A patch of helices, strands and loops, where charged side chains mix with hydrophobic ones, is the surface this nanobody covers on its target, a DUF1917 domain-containing protein from the Parcubacteria group.

The target's sequence is: MDNDYWTHAQRKKGKYPEHTSHGGKWLVFVGSHNLSRIWNKIKIAVEKGKLGSLAKTSRAEHQSSSNGVICVYTYDWKDRQDVQRIREELRKLGIIRKISYKTDEDTERGIYRANSSEKISKYYE

The nanobody starts as: QVQLQESGGGLVQAGGSLRLSCAASAALSNFAGMGWYRQAPGKERAAAAAAYPGGGTYAADSVKGRFTISRDNAKNTVYLQMNSLKPEDTAVYYCAAEGAGPDFKIYWGQGTQVTVSS

Structure prediction before any mutation:
């Protein structure tokens, strides 16, 4: 378990709705060469209130690792406008490629164990 | 190193059309995504449109229905067809490409000015 390698960022400006049981996240997969740079952009955007209230990366700084993931949380996937707004802010940061959106419920059920990310992603945009 | 060469910008009257081109020095299959960003005076640079290797496109709400992005893999070129242009579309337009390889590097063109007069 790589819990000792978590890094997180929290909103420092403005208000964002409380996380509901319908929460979710955009997943940004980044190679190790760019992980720190992309993470820093996302961290600043969270802190300035341009995203949601929380982002984290499940990857600590490991020399041998080739890829990491950044989770950018949204409070409720039923608020599609907010989910899309956050995706658009990520595009402003230069995240051009399609990325997956997964709900907290899907993650908790262990659906990520299936090898078909298309099957369990709520959005791929 | 990948180079992006933009062309097709200029001055056009409102209601007119322009076609921007972005020629890449590498095959488009080398990129996880390509697109056009624009920066209007006094505004943040924002994505206008994007195209993906498997097909599919993105267009910002402000340009949806008016701007169409397309790819020509044989010519290593991405196009932005801009129709029904408005003065609000006046901006510097940048081609951008995100490398698919382990670099995750983003390549930018120099930008081309589009000016829409009323």
């Amino acid at each position: 378990m790589d819990n000792d390698y978590w890094t997180h960022a929290q909103r420092k400006k403005g208000k964002y709705p409380e996380h509901t049981s319908h929460g979710g996240k955009w997943l940004v997969f980044v190679g190790s060469h760019n992980l720190s740079r992309i993470w820093n952009k996302i961290k600043i955007a969270v802190e300035k209130g341009k995203l949601g209230s929380l982002a984290k990366t499940s990857r600590a700084e490991h020399q041998s690792s080739s890829n990491g993931v950044i989770c950018v949380y949204t409070y409720d996937w039923k608020d599609r406008q907010d989910v899309q707004r956050i995706r658009e802010e990520l595009r402003k940061l230069g995240i051009i490629r399609k990325i997956s959106y997964k709900t907290d419920e899907d993650t908790e059920r262990g659906i990520y164990r299936a090898n078909s990310s298309e099957k369990i992603s709520k959005y791929y945009e | 190193q990948v180079q992006l060469q933009e062309s097709g910008g200029g001055l056009v009257q409102a209601g007119g059309s322009l076609r921007l081109s972005c020629a890449a020095s590498a095959a488009l299959s080398n990129f996880a995504g390509m697109g056009w960003y624009r920066q209007a005076p006094g505004k943040e640079r924002a994505a206008a449109a994007a195209a993906y290797p498997g097909g599919g496109t993105y267009a910002a709400d402000s340009v949806k229905g008016r701007f169409t992005i397309s790819r020509d893999n044989a010519k290593n070129t991405v196009y932005l067809q801009m129709n029904s242009l408005k003065p609000e579309d006046t901006a510097v337009y940048y081609c951008a490409a995100e490398g698919a390889g382990p670099d995750f590097k983003i390549y930018w063109g120099q930008g081309t000015q589009v000016t829409v007069s009323s």

Every structure and effect described here is computed by a model rather than measured. Residues are numbered sequentially along each chain, not by an antibody scheme, and each trial is built on and compared with the best design so far.

In your opinion, do the CDR3 mutations E98L and I106L push predicted affinity up or down? Down, by a lot. Binder E98 forms a salt bridge with target R97 and hydrogen bonds to the backbone of I96 and R97, while binder I106 only grazes target G94. Leucine cannot make those polar bonds, which may be why the model no longer places the binder reliably.

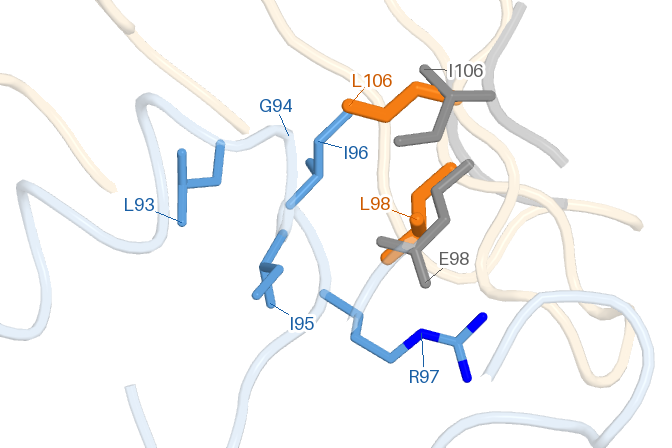
E98L and I106L near target G94, I96 and R97, with old side chains gray, new ones orange and target residues blue. In every panel, a dashed line is a polar contact in that particular model; the text follows the consensus of the predictions, so the two can differ.

Does pairing E98Q with I106L improve predicted binding, or is it a liability? It improves binding, and both mutations are kept. Q98 gives up the salt bridge but hydrogen bonds to the target backbone at G94, I96 and R97. L106 rests against target G94 and I96, and binder A46 gains contact with target K92. Only position 98 differs from the previous trial, so a polar group seems important there, though the gain could come from either mutation.

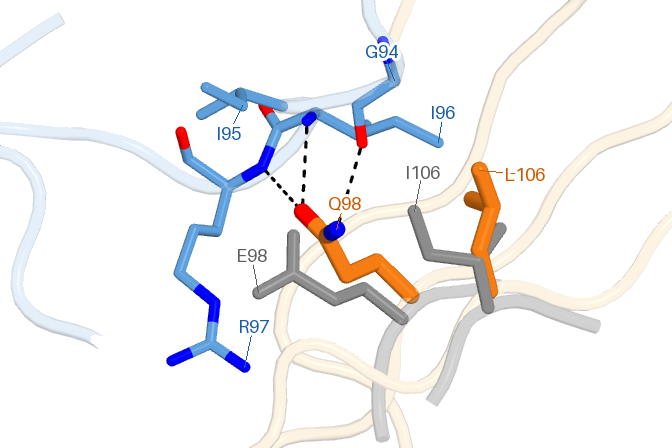
E98Q and I106L beside target G94, I95, I96 and R97.

With A100L in CDR3, which word fits the predicted binding: stronger or weaker? Weaker, by far. The alanine just brushes target R97, and with leucine no dependable binding arrangement emerges. So light a contact explains little, though the loop may lack room for more bulk.

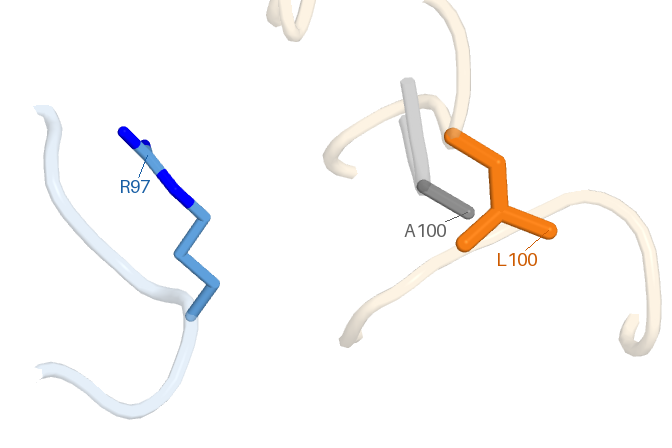
A100L beside target R97.

Does F104N, also in CDR3, weaken predicted binding? Yes, severely. The phenylalanine lies against target V28, V30, I95 and R97, a largely hydrophobic patch. A small polar amide is probably a poor match for it, and the binder's placement becomes uncertain.

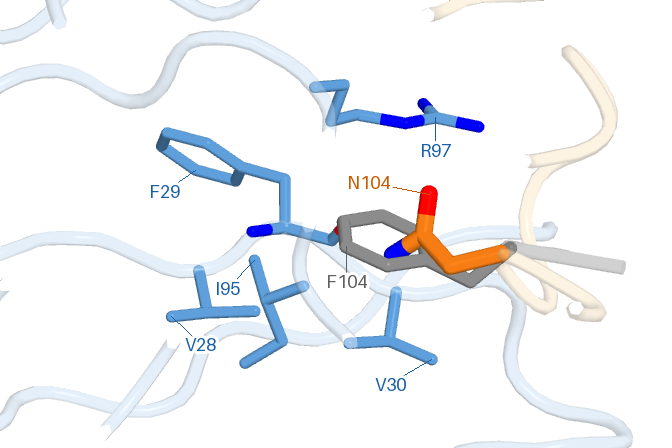
F104N among target V28, V30, I95 and R97.

Could you help check whether Y58Q, in CDR2, is predicted to bind better than the best design so far? No, it is a much poorer binder in the model. The tyrosine hydrogen bonds to target E88 and leans on R91. Glutamine can also hydrogen bond, yet yields no convincing complex, which suggests that the ring matters.

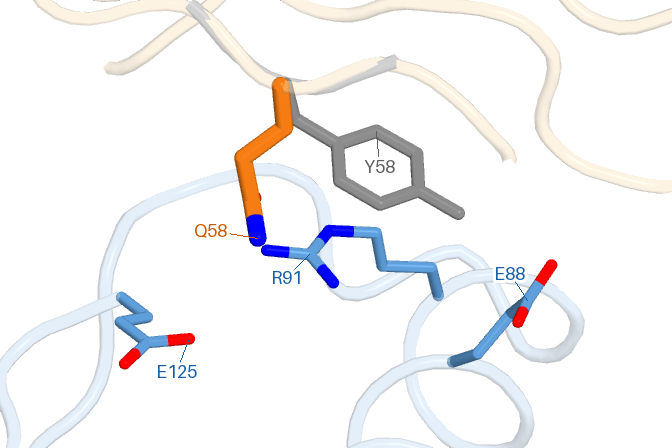
Y58Q near target E88 and R91.

Would you say F104V moves computed affinity up or down? Sharply down, with no trustworthy placement. Valine is hydrophobic but short, and may not reach target V28, V30, I95 and R97 as phenylalanine does. Greasiness alone seems insufficient.

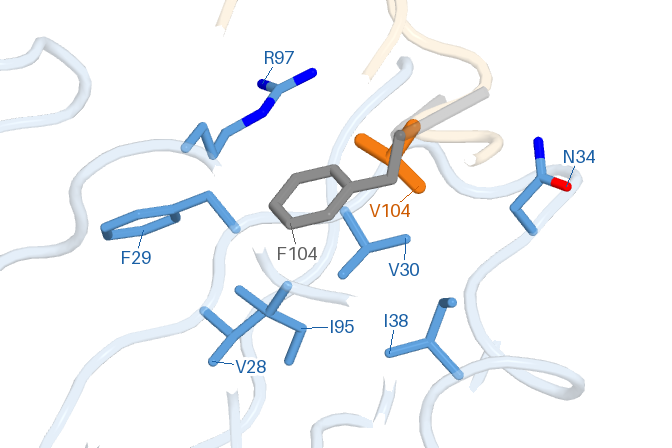
F104V among target V28, V30, I95 and R97.

Do M34V in CDR1 and Y58L together improve modelled binding, or are they a liability? They are a serious liability, and the model cannot settle on a complex. Binder M34 hardly meets target I96, whereas Y58 engages target E88 and R91. Losing the tyrosine is a plausible cause, but the two mutations are not separated here.

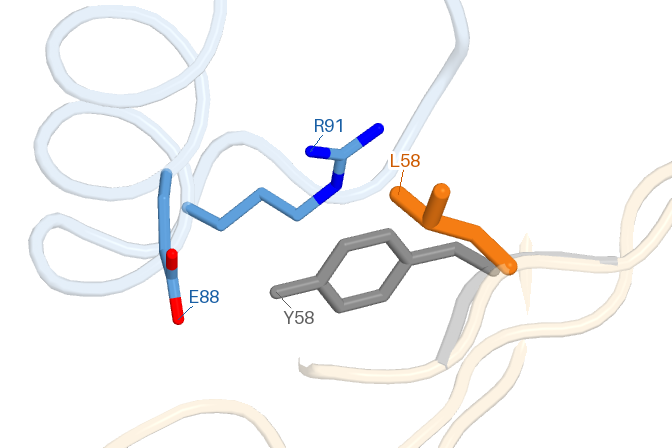
Y58L beside target E88 and R91.

Stronger or weaker: which describes predicted binding with F104L? Stronger, and the mutation is carried forward. Leucine retains contact with target V30 and R97 while letting go of V28 and I95, so the contacts do not explain the gain. Given the asparagine and valine results, the site appears to need a hydrophobic side chain with enough reach, though not necessarily a ring.

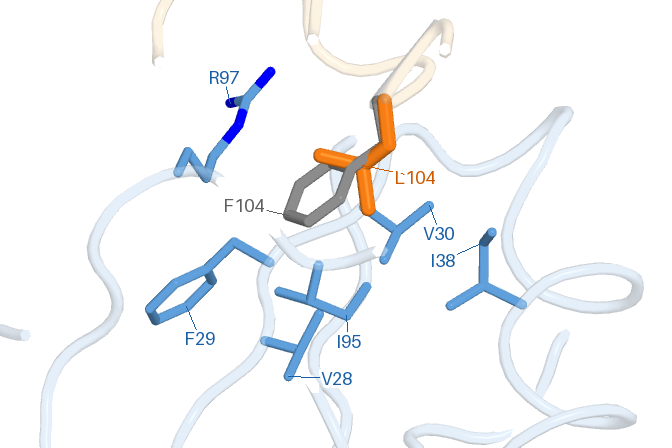
F104L among target V28, V30, I95 and R97.

Does Y52N, in CDR2, weaken computed binding? Yes, greatly. The tyrosine lies along target R97 and K98, whose long side chains offer a good resting surface for an aromatic ring. Asparagine probably covers too little of it, and the binder's position is left in doubt.

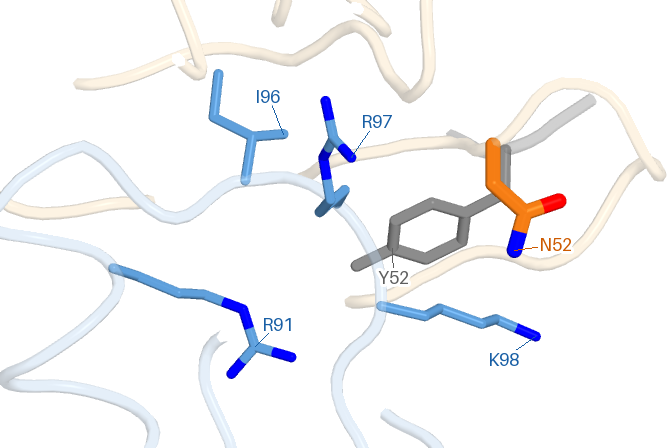
Y52N near target I96, R97 and K98.

Can you tell whether K105D, in CDR3, makes a better predicted binder than the best design so far? Yes, it does, and it stays. The lysine has no lasting contact with the target, whereas aspartate hydrogen bonds to target N34. A short acceptor suits that residue's amide, and the new bond likely accounts for the gain.

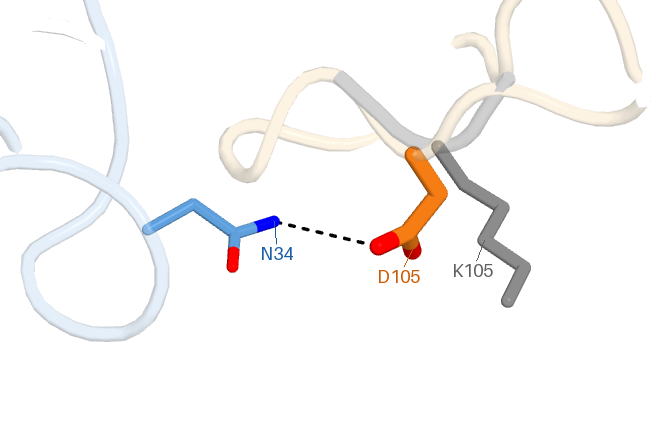
K105D beside target N34.

What is your view: do A32W in CDR1 and D103Y in CDR3 send expected affinity up or down? Far down, and no reliable complex is found. Binder A32 sits against target R97, while binder D103 touches target H33 and uses its backbone to hydrogen bond to N34. Either large ring might crowd these contacts, so neither can be singled out.

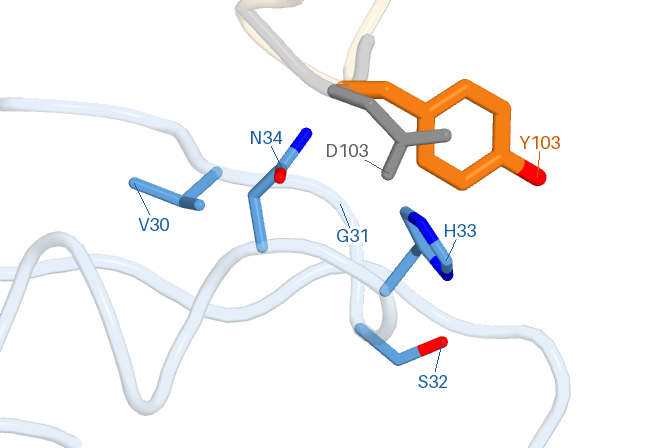
D103Y near target S32, H33 and N34.

Is Y58N an improvement to predicted binding, or a liability? A liability. Asparagine touches target R91 and hydrogen bonds to it, but loses both the bond and the packing that tyrosine makes with target E88. The new bond apparently does not repay that loss.

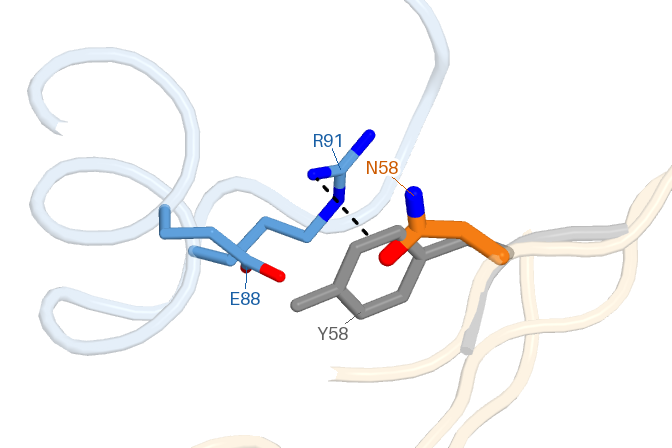
Y58N beside target E88 and R91.

Which word would you pick for modelled binding with Y58W: stronger or weaker? Neither; it is about equal, so tyrosine remains. Tryptophan drops the hydrogen bond to target E88 but still presses against both E88 and R91. A broad aromatic face spanning the pair thus seems to count for more than the bond.

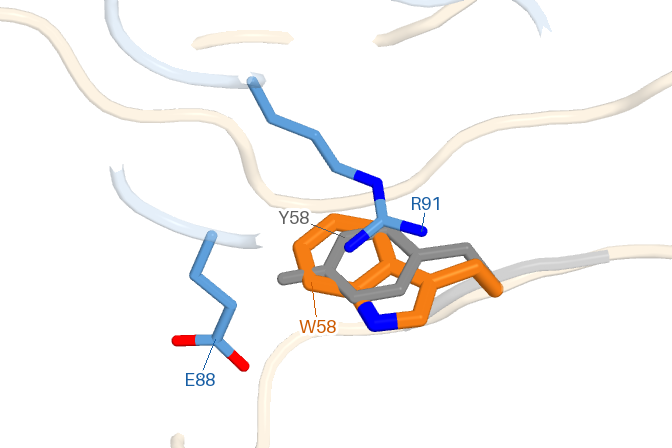
Y58W beside target E88 and R91.

Does Y58V weaken predicted binding? Yes, it does. Valine touches target R91 but no longer reaches E88, consistent with the need for a large ring. Elsewhere, binder Y52 gains a hydrogen bond to target R91, and binder E44 loses its salt bridge with target K50.

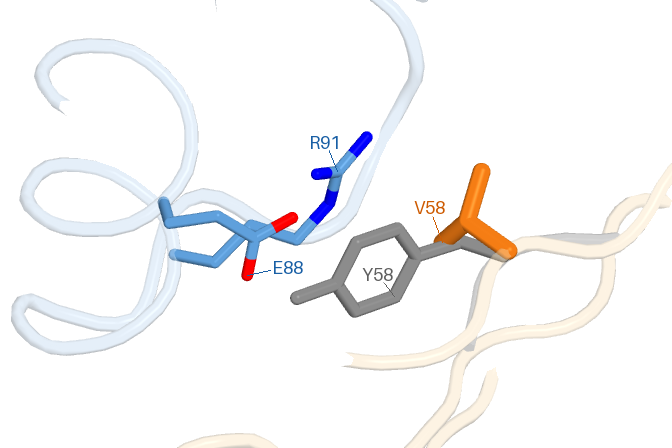
Y58V beside target E88 and R91.

Would you expect P102S, in CDR3, to bind better than the best design so far? No, it is predicted to be a poorer binder. Serine preserves the backbone hydrogen bond with target G31 and adds a bond to N67, while the backbone of binder A100 gains one to target R97. These contacts do not explain the decline; perhaps proline's stiffness helps shape the loop.

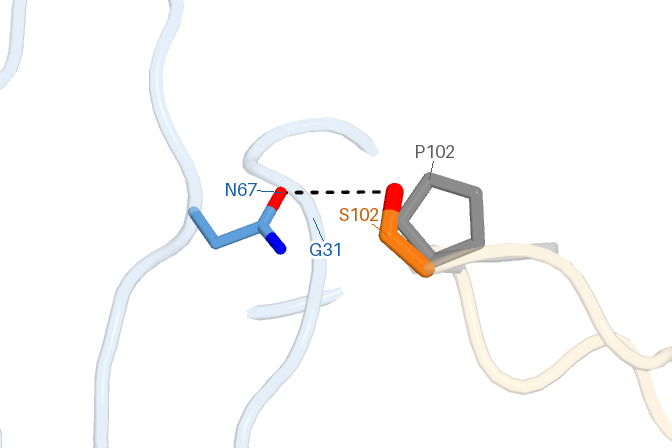
P102S near target G31 and N67.

Do you think G33L, in CDR1, pushes predicted affinity up or down? Steeply down. Glycine only skims target I96, and with leucine the model finds no credible placement. There may be no space for a side chain, or the backbone may need glycine's flexibility.

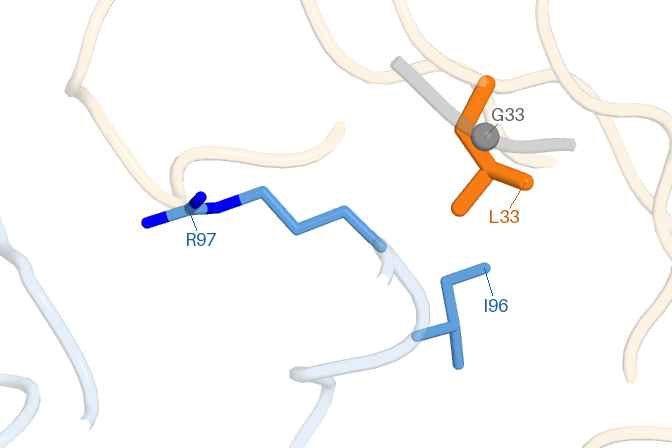
G33L near target I96 and R97.

The best design overall carries E98Q, F104L, K105D and I106L, all in CDR3. It is predicted to bind far better than the starting nanobody, and its interface is modelled with confidence.

Its sequence is: QVQLQESGGGLVQAGGSLRLSCAASAALSNFAGMGWYRQAPGKERAAAAAAYPGGGTYAADSVKGRFTISRDNAKNTVYLQMNSLKPEDTAVYYCAAQGAGPDLDLYWGQGTQVTVSS

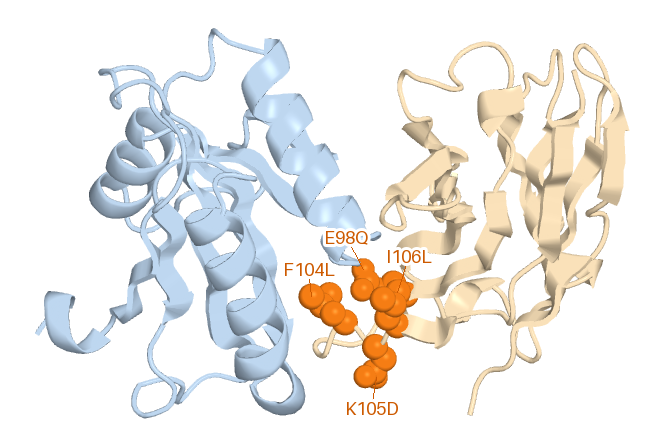
The whole final complex, with the target pale blue, the binder pale orange and side chains that differ from the start as orange spheres.

Against this target, the predictions favor a binder that grips the loop from G94 to K98 with both hydrogen bonds and packing. On the binder, that means a polar glutamine at 98 to bond with the loop's backbone, accompanied by leucine at 106, and a tyrosine at 52 to lie along target R97 and K98. They also favor leucine at binder position 104, which ends up against target V30, I38 and R97, aspartate at 105 for target N34, and tyrosine or tryptophan at 58 across target E88 and R91.

The predictions argue against leucine at binder position 98, short side chains at 52 and 104, nonaromatic ones at 58, and serine in place of P102. Added bulk at 33 or 100 also fares badly, as do large rings at 32 and 103 together. An extra hydrogen bond seems worthwhile only when packing and loop shape survive the change.